# Design review: a minibinder for a bacterial DUF5615 domain-containing protein

This site on a bacterial DUF5615 domain-containing protein posed a mixed chemical problem. A phenylalanine and a leucine lay on a largely helical surface among lysine, arginine and glutamate side chains, so a binder had to meet nonpolar groups and both signs of charge within a small area.

Target sequence: MPKILLDENIPKRLKFRLLEVEPDVFTVRDMDWLSVKNGKLLALAVENRFDIFVTTDKNIPFQHNISQIDLAFIVLNVSNLKYEFIQPLLPQIFMLIPNAAKGQVYSLHV

Starting binder, 81 residues: GIEEKIEEILRKLGKEFSREVVERLRELIKRDKEMQAVLAEIFEEGRKRGDEDKAARFLKRAAEAVKNELAKELREKAEEQ

This is the structural model for those sequences.
Amino acid sequence: MPKILLDENIPKRLKFRLLEVEPDVFTVRDMDWLSVKNGKLLALAVENRFDIFVTTDKNIPFQHNISQIDLAFIVLNVSNLKYEFIQPLLPQIFMLIPNAAKGQVYSLHV
Amino acid sequence: GIEEKIEEILRKLGKEFSREVVERLRELIKRDKEMQAVLAEIFEEGRKRGDEDKAARFLKRAAEAVKNELAKELREKAEEQ
């Protein structure tokens, strides 16, 4: 059962919507990690046995060493961070959750 | 309405989950506007697709998430002692 971490700017409504398929979803806020810098955040996620990190950070695909991080990355390529702009990506997110491979970056587009 | 359907589902979940899990889920539904919005989406999608059990499946998974959160809180308390 994948354990999913949602980056801090992901709408809470997505967290609740993902419960439809996975009960083990947490936000950076849920973990009390809002003050944690990006590099340390990913290390904490791996240490706490997260499998998937969901973010809107479009720079993730271009960072070197991403394949060495023991997480699957789902990057939401949206023009607006409001839930209604993320909602069309739900089918792709639902398909990836059981299939996402660690060390891989999955960039999702409408 | 939808509130009556939610209470019927919560009563059935009481047969599978502890009272504390179901009460926490009930409070989440009562107080959290984002959960309320998601439930409205789930009920509407079920209606449009003829899936009368969609909300029940969703709420069962939400109860599982609450159960996992409670278990984590209890472990963290034990470690602090």

All structures here were predicted, and the verdicts on binding were computed from them rather than measured.

## The central contact and its flanks

Step 1 was Val38→Leu, in binder helix 3, and for predicted binding it was severely detrimental. The valine had nestled against target Arg13, Phe16 and Arg17, whereas the variant could not be placed reliably on the target. The longer side chain probably did not fit.

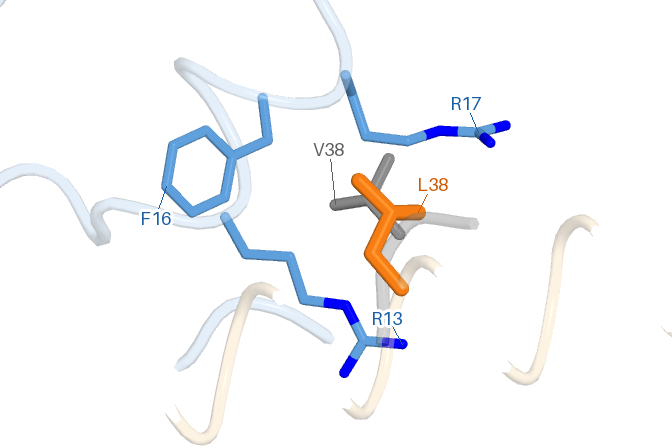
Binder Val38→Leu, with the old side chain in gray, the new one in orange, and target Arg13, Phe16 and Arg17 in blue. Only one of the repeated predictions is pictured each time, with dashes for its possible hydrogen bonds; the text goes by what most predictions agree on, which may be fewer bonds.

Step 2 set Phe58→Tyr, in binder helix 4, against the baseline, and its modelled binding was superior. The phenylalanine had lain against target Phe16, Leu19 and Glu20. Tyrosine still met Leu19 and Glu20 and formed a hydrogen bond to the Phe16 backbone, plausibly anchoring the ring through its added hydroxyl. This variant became the baseline.

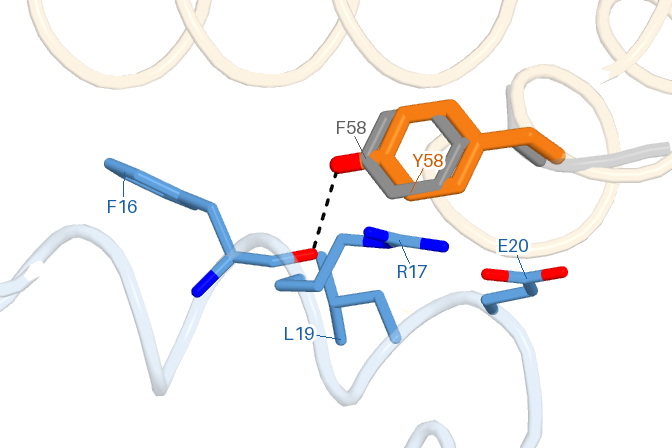
Binder Phe58→Tyr beside target Phe16, Arg17, Leu19 and Glu20.

With Glu45→Trp in helix 3, step 3, the binder was predicted to hold the target far more loosely. The glutamate had formed a salt bridge with target Arg17, despite sitting near the like charge of target Glu20. Tryptophan found no lasting partner. Contacts appeared elsewhere, including with target Pro23 and Asp24, but binder Ala37 lost target Arg13 and binder Glu41 lost target Tyr83.

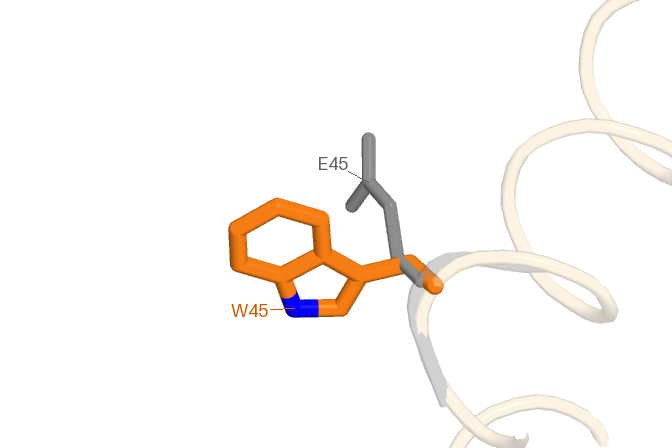
Binder Glu45→Trp, with the old binder laid onto the new pose and no target residue near enough to draw.

Step 4, Glu45→Tyr, was very harmful to computed binding. Tyrosine also failed to engage the target steadily, and the same Arg13 and Tyr83 contacts disappeared. Both results suggested that the salt bridge was worth more than any relief from repulsion, although aromatic bulk may have contributed. Binder Glu45 stayed.

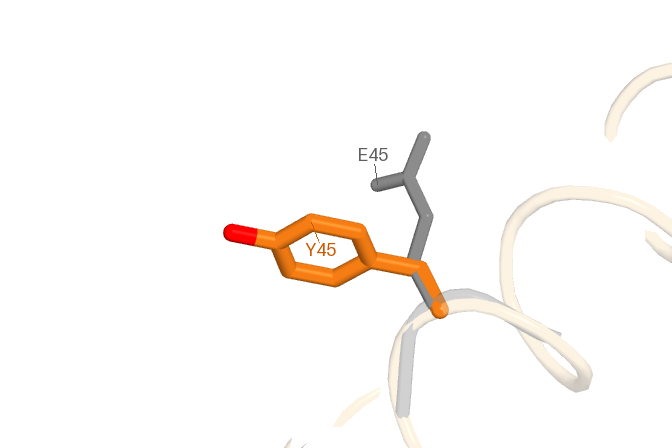
Binder Glu45→Tyr, with the old binder laid onto the new pose and no target residue within drawing range.

Step 5 compared Val38→Ile with the baseline, and predicted binding was inferior. Isoleucine kept the valine's contacts with target Arg13, Phe16 and Arg17. However, binder Glu41 lost target Tyr83 and binder Ile42 lost target Arg17, which new contacts with target Lys15 and Met31 apparently did not offset. Even one extra carbon seemed to disturb the neighbours, and valine was retained.

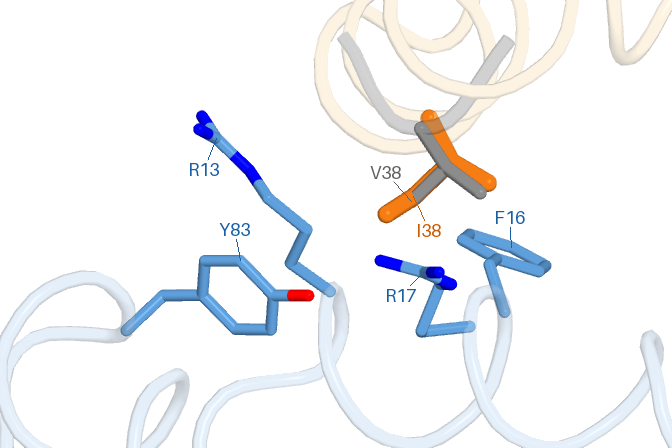
Binder Val38→Ile among target Arg13, Phe16, Arg17 and Tyr83.

After Glu41→Tyr in helix 3, step 6, the binder was expected to bind far more weakly. The glutamate had formed a salt bridge with target Arg17 while both touching and hydrogen-bonding to target Tyr83. The variant had no dependable binding mode, so lost charge could not be separated from added bulk.

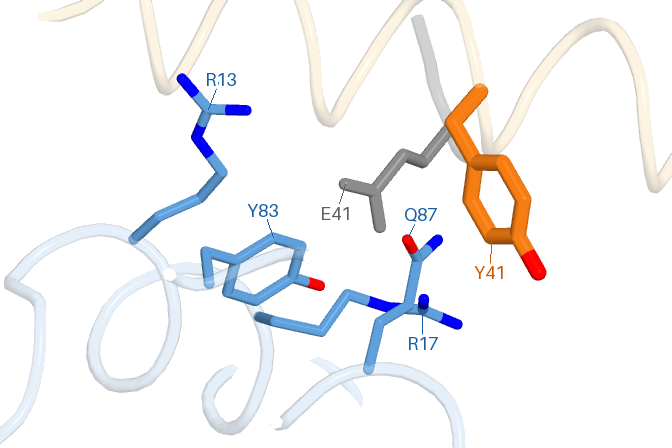
Binder Glu41→Tyr laid onto the earlier pose, with target Arg13, Arg17, Tyr83 and Gln87.

## Around target Phe16 and Leu19

Step 7, Asp32→Pro in the loop before binder helix 3, was strongly detrimental to modelled binding. The aspartate had paired with target Lys12 and touched target Phe16, and with proline no convincing complex emerged. Proline removes the charge and restricts the backbone, and either could have been responsible.

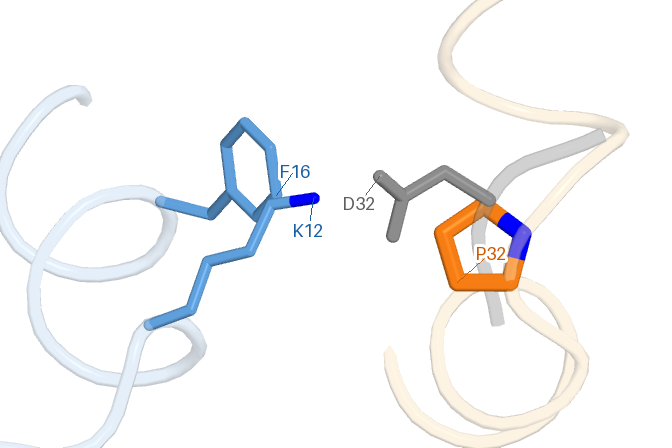
Binder Asp32→Pro laid onto the earlier pose, with target Lys12 and Phe16.

In step 8, Met35→Tyr in binder helix 3 fell below the baseline in predicted binding. Both side chains rested on target Phe16, but binder Glu34 lost its packing against target Arg13. A rigid ring may have fitted less easily than flexible methionine, which was kept.

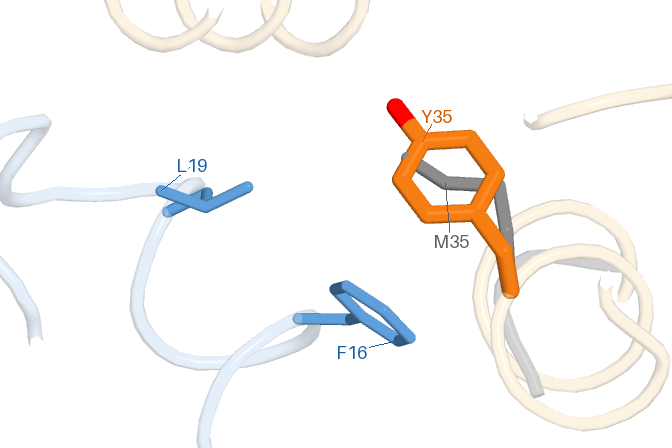
Binder Met35→Tyr beside target Phe16 and Leu19.

With Leu28→Glu in helix 2, step 9, the binder's computed grip was much looser. Leucine had leaned on target Phe16, whereas glutamate made no persistent contact, and binder Glu34 again lost its packing on target Arg13. A carboxylate was probably a poor cover for the aromatic ring.

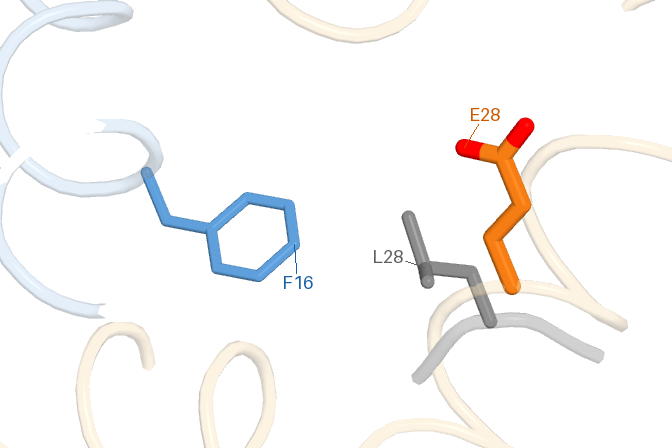
Binder Leu28→Glu near target Phe16.

Step 10, Ala62→Leu in binder helix 4, was unfavorable for predicted binding. Both residues only grazed target Leu19, while binder Leu28 lost contact with target Phe16. The added bulk seemed to unsettle existing packing without supplying more, and alanine stayed.

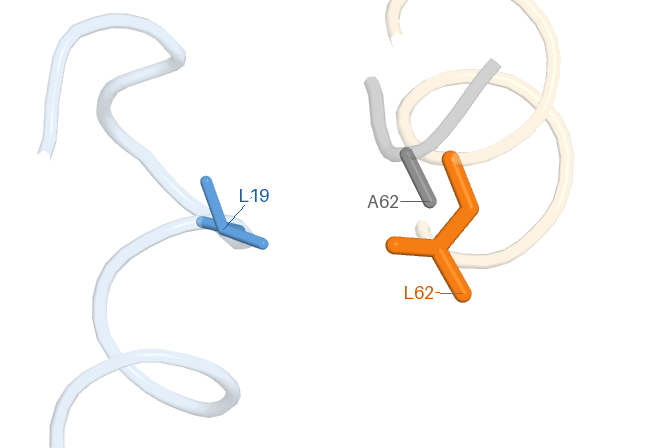
Binder Ala62→Leu near target Leu19.

## Around target Arg17

Step 11 weighed Glu41→Ser against the baseline, and modelled binding was far inferior. Serine hydrogen-bonded to target Arg17 but gave up the salt bridge and the hold on target Tyr83. Among other shifts, binder Ile42 also lost Arg17. Since serine is small, crowding alone seemed unlikely to explain this position's sensitivity.

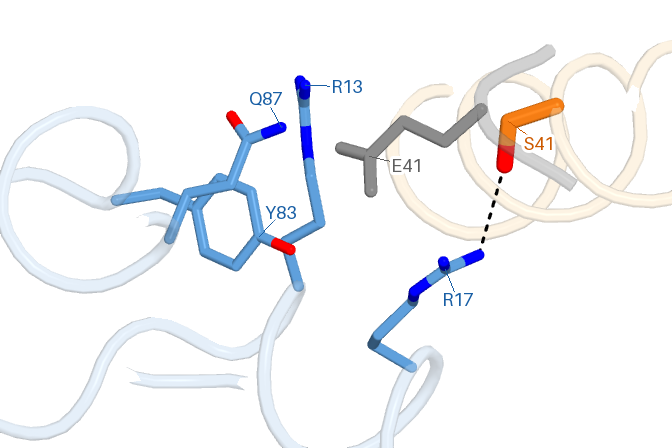
Binder Glu41→Ser with target Arg13, Arg17, Tyr83 and Gln87.

Carrying Ile42→Asp in helix 3, the step 12 binder was predicted to bind far less tightly. Isoleucine had pressed against target Arg17, and the variant's placement was uncertain. An acid can look attractive beside arginine, but this position may instead have supplied nonpolar support for that long side chain.

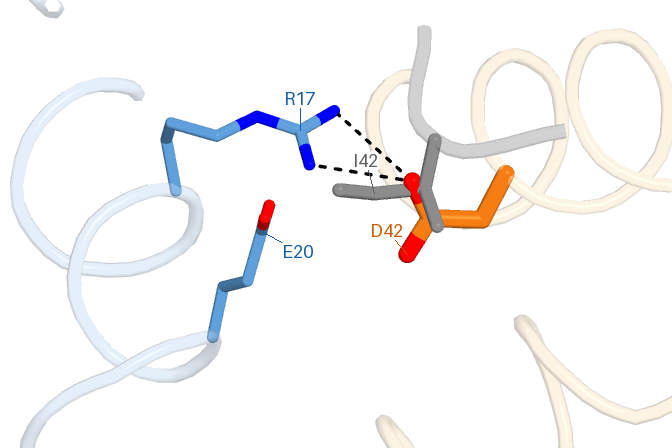
Binder Ile42→Asp with target Arg17 and Glu20.

Step 13, Glu41→Leu, was highly damaging to computed binding. The glutamate's links to target Arg17 and Tyr83 gave way to a model with no trustworthy arrangement. Leucine is broadly similar in size but offers neither charge nor side-chain hydrogen bonds, which pointed to a need for the carboxylate.

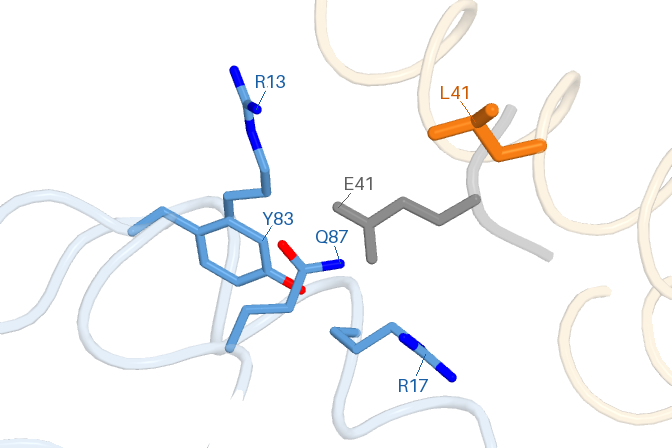
Binder Glu41→Leu laid onto the earlier pose, with target Arg13, Arg17, Tyr83 and Gln87.

## Along the target helix from Lys12 to Arg17

Step 14 set Glu34→Asp, in binder helix 3, against the baseline, and predicted binding was superior. In the baseline, glutamate had touched target Arg13 and Phe16 and formed a salt bridge with Arg13. Aspartate kept these and added packing and a salt bridge with target Lys12. The shorter chain apparently placed its charge where both basic residues could share it. The edit joined Tyr58 in the baseline.

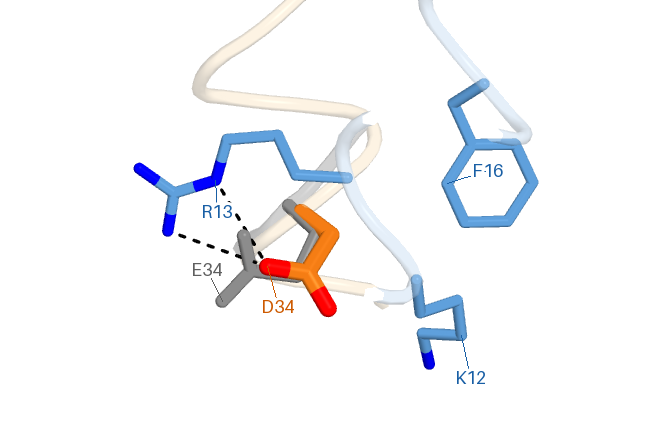
Binder Glu34→Asp with target Lys12, Arg13 and Phe16.

With Leu28→Ser, step 15, the binder was expected to hold on more loosely. Leucine's contact with target Phe16 vanished, and serine made no stable replacement. Together with the glutamate result, this suggested a need for nonpolar bulk here, and leucine remained.

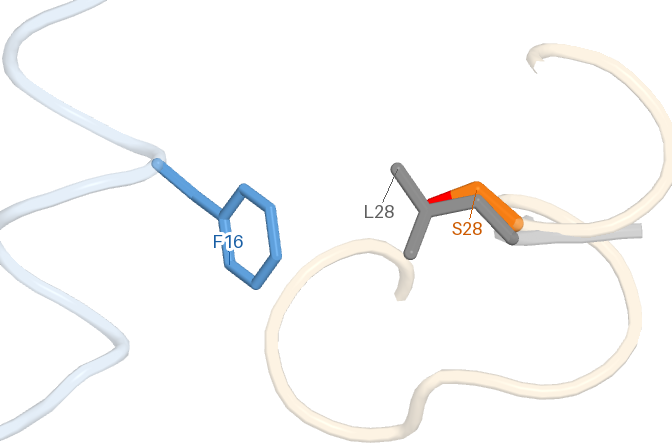
Binder Leu28→Ser near target Phe16.

Step 16, Glu41→Trp, was severely detrimental to modelled binding. The glutamate had still linked target Arg17 and Tyr83, and the variant yielded no credible complex. A large neutral ring presumably could not reproduce that link.

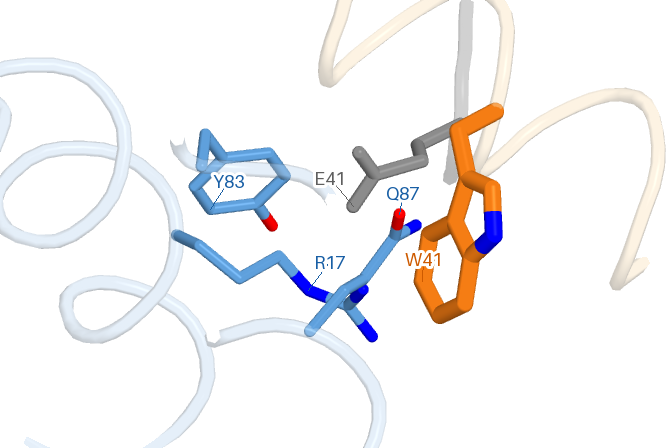
Binder Glu41→Trp laid onto the earlier pose, with target Arg17, Tyr83 and Gln87.

Step 17 tried Glu41→Tyr on the baseline containing Asp34, and predicted binding was far inferior. Without the glutamate that engaged target Arg17 and Tyr83, the binder again could not be placed reliably. The added salt bridge to target Lys12 evidently did not make binder Glu41 dispensable.

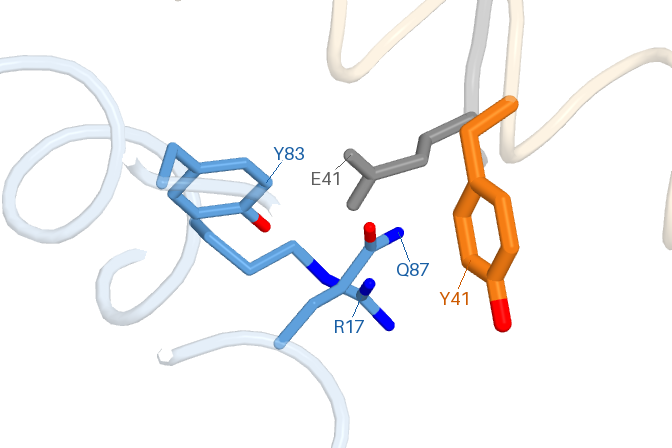
Binder Glu41→Tyr laid onto the earlier pose, with target Arg17, Tyr83 and Gln87.

## The whole interface

The best design was Glu34→Asp/Phe58→Tyr, with a confidently modelled interface and far better predicted binding than the start.

Final sequence: GIEEKIEEILRKLGKEFSREVVERLRELIKRDKDMQAVLAEIFEEGRKRGDEDKAARYLKRAAEAVKNELAKELREKAEEQ

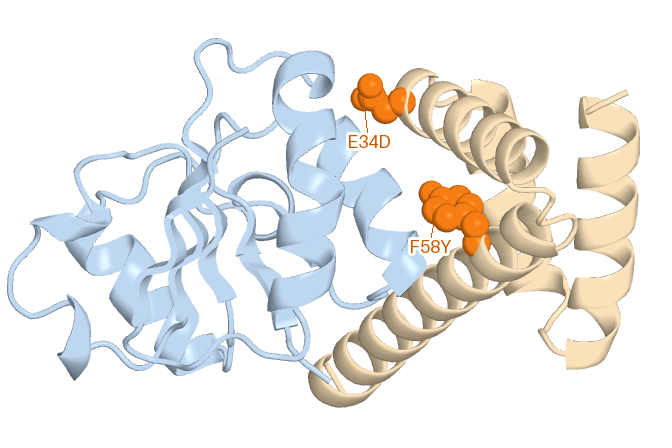
The final complex, with the target in pale blue, the binder in pale orange and the side chains that differ from the start as orange spheres.

The predictions favored a snug nonpolar centre bordered by well-placed acids. Binder Leu28, Met35 and Val38 covered target Phe16, and binder Ile42 supported target Arg17. Binder Tyr58 combined packing on target Phe16, Leu19 and Glu20 with a backbone hydrogen bond. Among the binder's acids, Asp32 and Asp34 met target Lys12, Asp34 also met target Arg13, and Glu41 and Glu45 met target Arg17, with Glu41 reaching target Tyr83 as well.

The models disfavored larger side chains at binder positions 35, 38 and 62, polar ones at 28, an acid at 42, proline at 32, aromatics at 45 and every replacement tried at 41. What they rewarded were small edits that preserved the packing while adding a polar interaction.